# Side-chain choices in a minibinder for an ArsR-type protein

The target is a protein containing an ArsR-type helix-turn-helix domain. Its binding site spans a helical surface and neighboring strands, where positively charged side chains lie among polar and nonpolar ones.

Target sequence: MQPMEDRLVALHAEVCKAMANPTRLKILDALRQGEQSVQALAKRLKVRKANLSQHLAILRQRGIAATRREGLNIYYRCANPKMLKACEILREVLLEQLAEGGRLMEQASQRPSARRARHSAAATMAAASEE

The starting binder, 88 residues long: SDKEIRRESRKVFKKLAKILKKALKFMGSKDKETYDQLFEVNDTVMDSLAAPDSDITAEEMADYAINFGKELASIIQNNEELNAFMNQ

Predicted complex (target, then binder):
């Protein structure tokens, strides 16, 4: 029982490593529209075919992308739509964190009385640096 | 070192390329599924040899090369004719 949970955690980490690259994230976003040839992806993402193939292989080896051969062409697709949903949820979390950071920065810049209450030239300089 | 890791990974890709060439020539039209599996691996290995300067890390390159070795071994072992041919 315990070994299966440890194995799942390890597999989860390997998937996260495979996702930890901006090019691979852009590939997955492009595959949201359906399967695409390596040539089409290379053109769309403005990445050399050979470099793109390395990223695609990493995604395939971890089961994130799947392939279909047609003649001399290889087409890639997202293997499981749930992976695309997971990426969307992570994106939403990141956008929420950015929005919260923006609110906190706004709130700090709207507190000039705290600067004055501490009565120092440093407080005056801090207020002057507000964005 | 990263330079050493990448050099060793490239040696693995070169070995894989030789094995794949032999396996593809043997399989020809004998088994479409096995041929397609070999073709996909070969296409990616050839691309990897053509673009050694990429934004993947040395660790990723080593893992990726090792995983191709495992994949190729599995393809060969799962096809009795190919396995017999490659081991003679």
């Amino acid at each position: 029982m315990q070994p299966m949970e440890d194995r799942l955690v390890a597999l989860h980490a390997e998937v996260c490593k495979a996702m930890a690259n901006p090019t691979r994230l852009k590939i997955l976003d492009a595959l949201r529209q359906g399967e695409q040839s390596v040539q089409a992806l290379a053109k769309r993402l403005k990445v050399r075919k050979a470099n793109l193939s390395q990223h695609l292989a990493i995604l395939r080896q971890r089961g994130i992308a799947a392939t279909r051969r047609e003649g001399l062409n290889i087409y890639y697709r997202c293997a499981n739509p749930k992976m695309l949903k997971a990426c969307e949820i992570l994106r939403e979390v990141l956008l929420e964190q950015l929005a919260e950071g923006g609110r906190l920065m706004e709130q700090a810049s709207q507190r000039p009385s705290a600067r004055r209450a501490r009565h120092s030239a440093a407080a005056t300089m801090a207020a002057a640096s507000e964005e | 070192s990263d330079k050493e890791i990448r050099r060793e990974s490239r040696k693995v890709f070169k070995k894989l390329a030789k094995i794949l060439k032999k396996a593809l020539k043997f399989m020809g039209s004998k088994d479409k599924e096995t041929y397609d599996q070999l073709f996909e691996v070969n296409d990616t290995v050839m691309d990897s040899l053509a673009a050694p300067d990429s934004d993947i890390t040395a660790e990723e390159m080593a893992d990726y090369a090792i995983n191709f070795g495992k994949e190729l071994a599995s393809i060969i072992q799962n096809n009795e004719e190919l396995n017999a041919f490659m081991n003679q």

The binder meets this site with its second and third helices and the loop between them. All structures and outcomes described here are computed, and none is an experimental measurement. Each mutant is built from and compared with the baseline, meaning the best design up to that point.

## The loop and its flanking helices

What happens with I56→E in the binder's loop and E60→D in helix 3?

Computed binding goes down. In the baseline, I56 rests against target Q54 and H55, while E60 forms a salt bridge with target R24. The mutant cannot be placed reliably on the target. Charging a nonpolar contact or shortening the acid's reach could each be responsible.

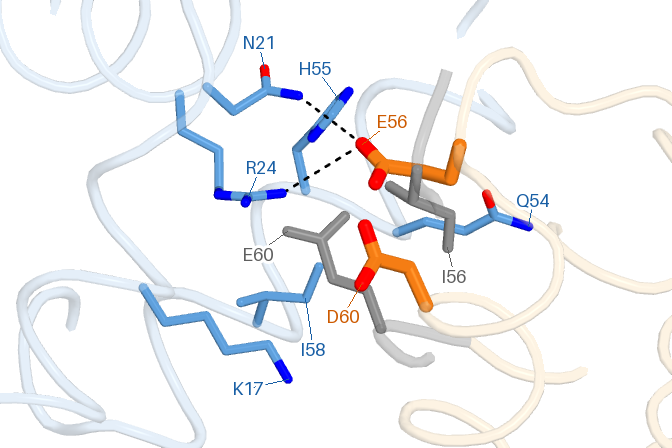
Binder edits I56→E and E60→D near target R24, Q54 and H55, with old side chains gray, new ones orange and target residues blue. Throughout, dashed lines are the polar contacts of just the one model drawn; only those that persist from model to model count as bonds in the text.

How does F68→S in helix 3 fare?

It is predicted to be neutral and is not kept. The ring's contact with target A57 gives way to a hydrogen bond from serine to target Q61. Binder T44 picks up A57, while binder Y64 loses target I58, so gains and losses may cancel.

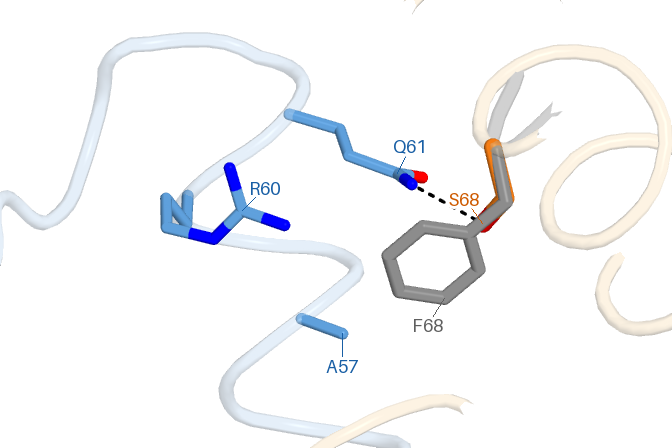
F68→S beside target A57, R60 and Q61.

What does V41→E do in helix 2?

This edit is expected to hurt. V41 has no consistent target contact, and the mutant's placement is uncertain, so contacts do not explain the result.

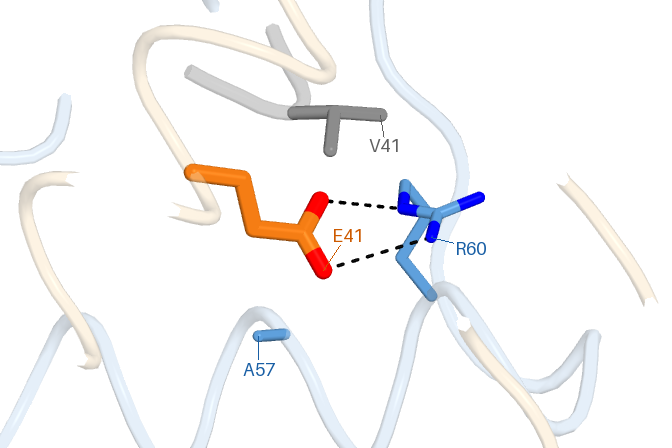
V41→E with target A57 and R60.

How does Y64→H in helix 3 compare?

It is predicted to weaken binding. Tyrosine lies against target Q54, A57 and I58, whereas the mutant has no dependable bound arrangement. Histidine may be too polar for this largely nonpolar patch.

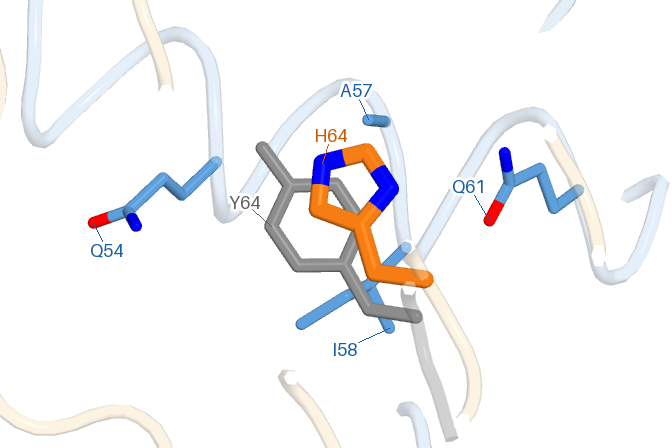
Y64→H near target Q54, A57, I58 and Q61.

And Y64→E at the same position?

Glutamate is computed to be unfavorable, so the starting design remains the baseline. The bound position is again unresolved. A carboxylate would probably lose water against target A57 and I58 without gaining a charged partner.

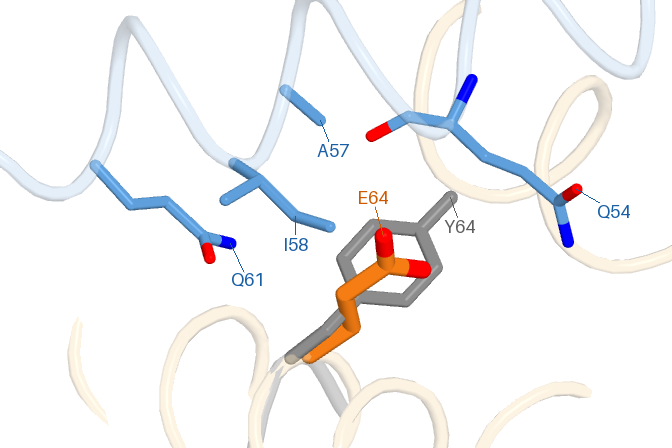
Y64→E laid onto the earlier design's pose, beside target Q54, A57 and I58.

## Helix contacts across the target's strands and helices

What follows from E40→I in helix 2?

Computed binding goes up sharply, and this mutant becomes the baseline. Glutamate makes a salt bridge with target R60, hydrogen-bonds to T67 and touches I74. Isoleucine instead lies along target strand residues T67, R68, R69 and I74, while binder T44 gains contact with target S53. A branched hydrocarbon seems to suit this surface better than an acid does, since even arginines offer nonpolar stems.

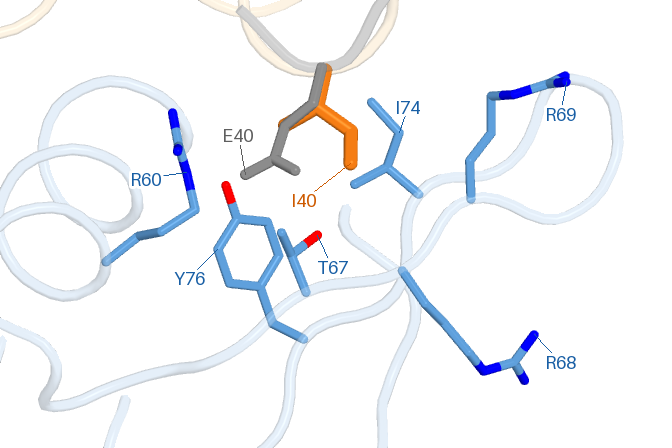
E40→I among target R60, T67, R68, R69 and I74.

What about D47→A, farther along that helix?

The edit is predicted to be deleterious. Alanine still touches target A50 but loses aspartate's salt bridge to K49 and hydrogen bond to S53. Binder D43 also loses its bridge to K49, so leaving that lysine unpaired is a likely cost.

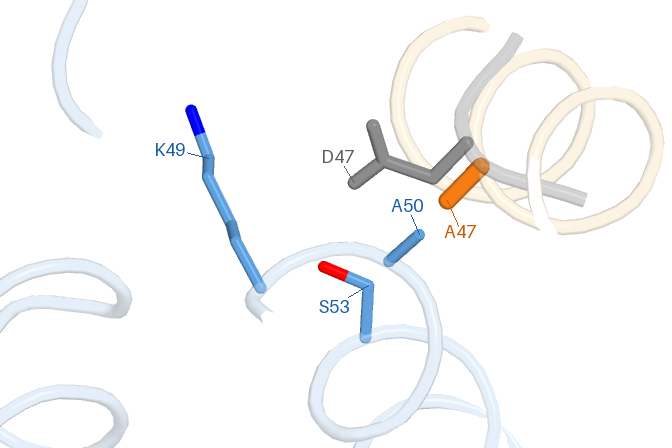
D47→A facing target K49, A50 and S53.

How does Y64→L perform in helix 3?

It is predicted to strengthen binding and is carried forward. In this baseline, tyrosine touches target Q54 and I58, with a hydrogen bond to Q54 and a backbone hydrogen bond with Q61. Leucine gives up those bonds and nestles against Q54, A57 and I58, while binder S48 gains a hydrogen bond to Q54. Taken with histidine and glutamate, this suggests that the patch prefers a nonpolar side chain.

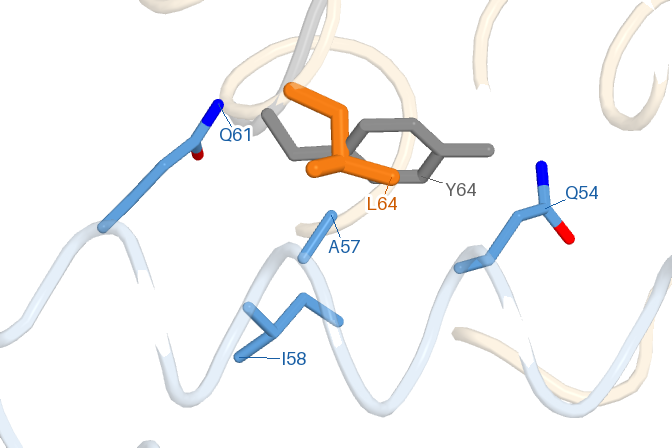
Y64→L alongside target Q54, A57, I58 and Q61.

What is the effect of D36→Q in helix 2?

Computed binding goes down steeply. Glutamine still lies against target R69 but cannot replace aspartate's salt bridge, and binder I40 loses target T67 and R68. The charge pair may help hold the helix against the strands.

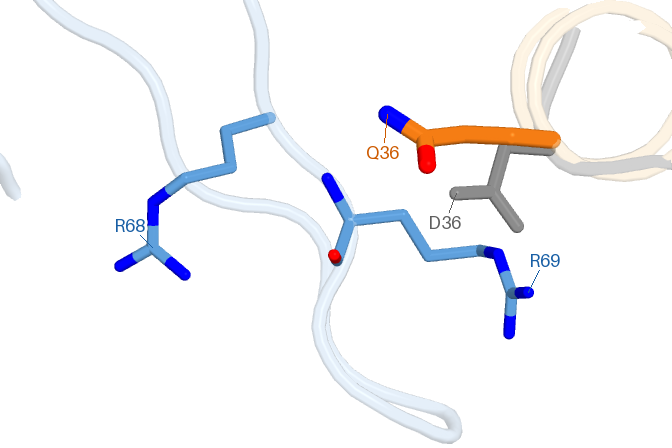
D36→Q next to target R68 and R69.

## Around target S53, Q54 and H55

What comes of combining S54→T and D55→L in the loop?

Together they are expected to hurt. Binder S54 and D55 hydrogen-bond to target Q54 and H55, respectively. In the mutant, threonine only grazes target N51, and leucine only brushes target N21, T23 and H55. The lost hydrogen bonds are a plausible cause, though neither edit is tested alone.

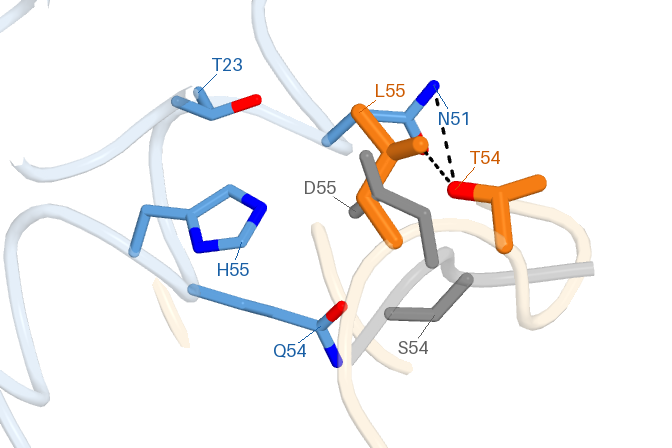
S54→T and D55→L near target T23, N51, Q54 and H55.

How do V41→I in helix 2 and I56→L in the loop fare together?

The pair is predicted to be beneficial, and both edits enter the baseline. Position 41 only skims target R60 with either side chain. Leucine 56 keeps target Q54 and I58 but leaves H55. Binder T44 and E71 gain hydrogen bonds to target S53 and Q61, respectively, while binder D47 loses S53. A subtle reseating may explain the gain, which cannot be assigned to either edit.

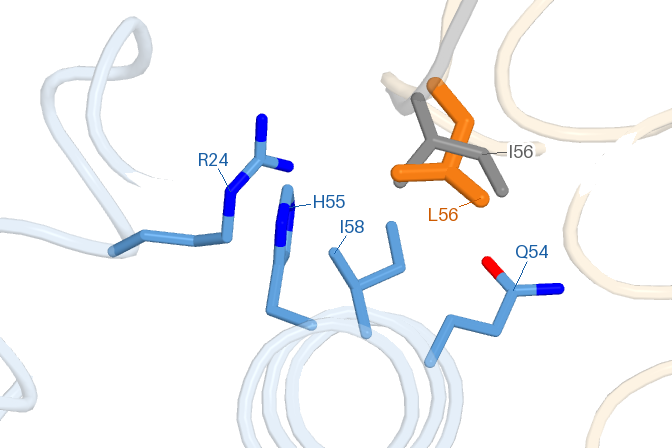
I56→L with target R24, Q54, H55 and I58.

What if the loop carries D55→Y and L56→P?

This mutant is computed to be strongly unfavorable. Tyrosine trades the hydrogen bond to target H55 for contact and a backbone hydrogen bond with target Q54. Proline meets H55 instead of Q54 and I58, and binder D53 loses its backbone hydrogen bond with target R48. Proline's rigidity or tyrosine's bulk could be reshaping the loop.

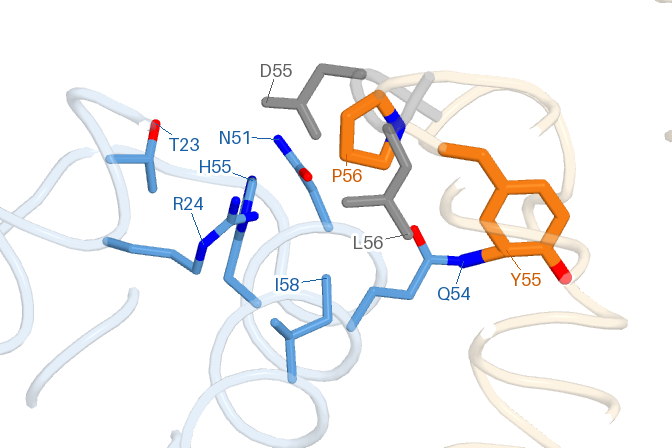
D55→Y and L56→P beside target N51, Q54, H55 and I58.

What does T44→Y do in helix 2?

It is predicted to weaken binding greatly. Threonine touches target S53 and Q54 and hydrogen-bonds to S53. Tyrosine reaches target S53, A57, R60 and Y76, hydrogen-bonding to the last two. However, the hydrogen bonds from binder D53 to target R48 and binder E71 to target Q61 disappear. The large ring may make its own contacts at the expense of the overall fit.

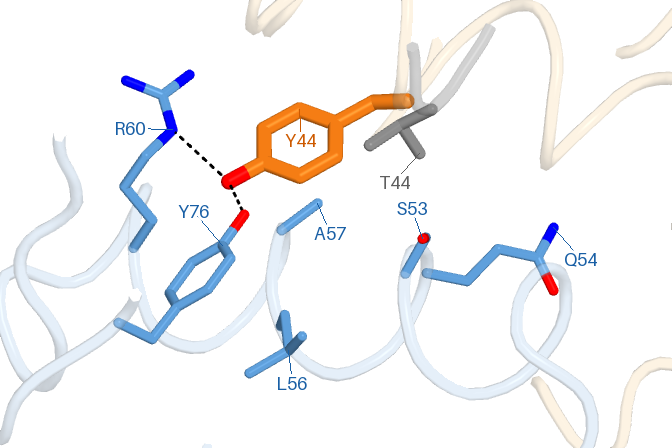
T44→Y among target S53, Q54, A57, R60 and Y76.

How does L56→Y alone affect the design?

Computed binding goes down markedly. Tyrosine keeps target Q54 but exchanges I58 for H55, and binder T44 and D53 lose their hydrogen bonds to target S53 and R48. The proline-containing mutant also loses I58 and these bonds, suggesting that an aliphatic side chain reaching I58 helps seat the loop.

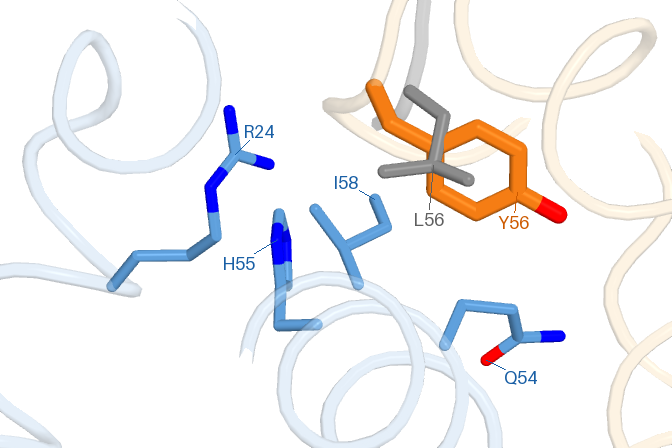
L56→Y near target R24, Q54, H55 and I58.

## The target's basic residues K49, R60 and R69

What happens with D36→S in helix 2 and E71→L in helix 3?

The combination is predicted to be highly deleterious. Serine stays against target R69, with a hydrogen bond replacing the salt bridge. Leucine loses glutamate's bridge to target R60 and hydrogen bond to Q61, and finds no lasting partner. Both lost charges may matter, but only position 36 has separate evidence, from D36→Q.

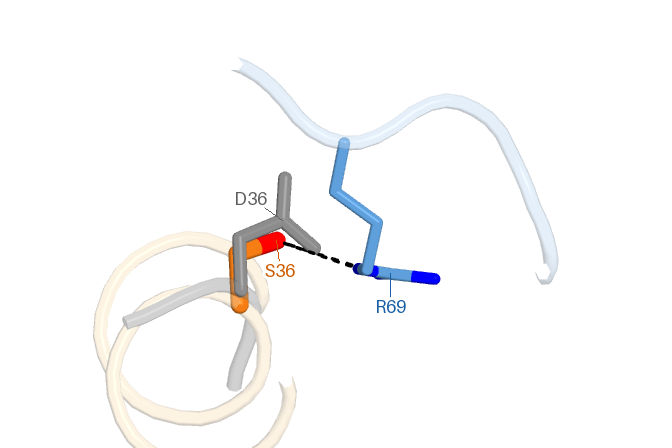
D36→S beside target R69.

How does D47→Y in helix 2 turn out?

It is expected to hurt. Tyrosine lies against target K49, A50 and S53, but the salt bridges to K49 from binder D47 and D43 both vanish. Alanine loses the same bridges, which points to charge more than size as the need here.

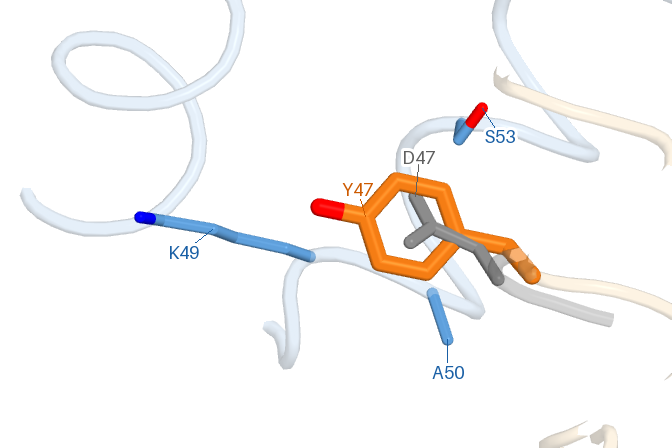
D47→Y facing target K49, A50 and S53.

## The whole interface

The best design carries E40→I, V41→I, I56→L and Y64→L. Its predicted binding is far stronger than that of the starting design, and its interface is modelled with confidence.

Its sequence: SDKEIRRESRKVFKKLAKILKKALKFMGSKDKETYDQLFIINDTVMDSLAAPDSDLTAEEMADLAINFGKELASIIQNNEELNAFMNQ

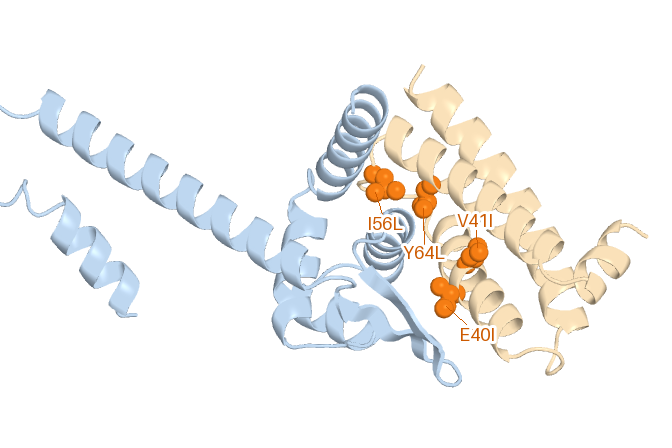
The whole final complex, with the target pale blue, the binder pale orange and side chains that differ from the start as orange spheres.

For this target, the predictions favor aliphatic contacts flanked by acids. Binder position 40 does best with isoleucine against the target's strands, and position 64 with leucine near target Q54. Leucine at 56, against target Q54 and I58, is favored in combination with isoleucine at 41. Aspartates at 36 and 47 are preferred as partners for target R69 and K49, and compact threonine at 44 suits target S53. Keeping binder S54, D55, E60 and E71 is also favored, although that evidence comes only from paired edits. Position 68 tolerates serine.

The predictions argue against tyrosine at 44, 47 or 56, glutamate at 41, histidine or glutamate at 64, and removing the negative charge at 36 or 47.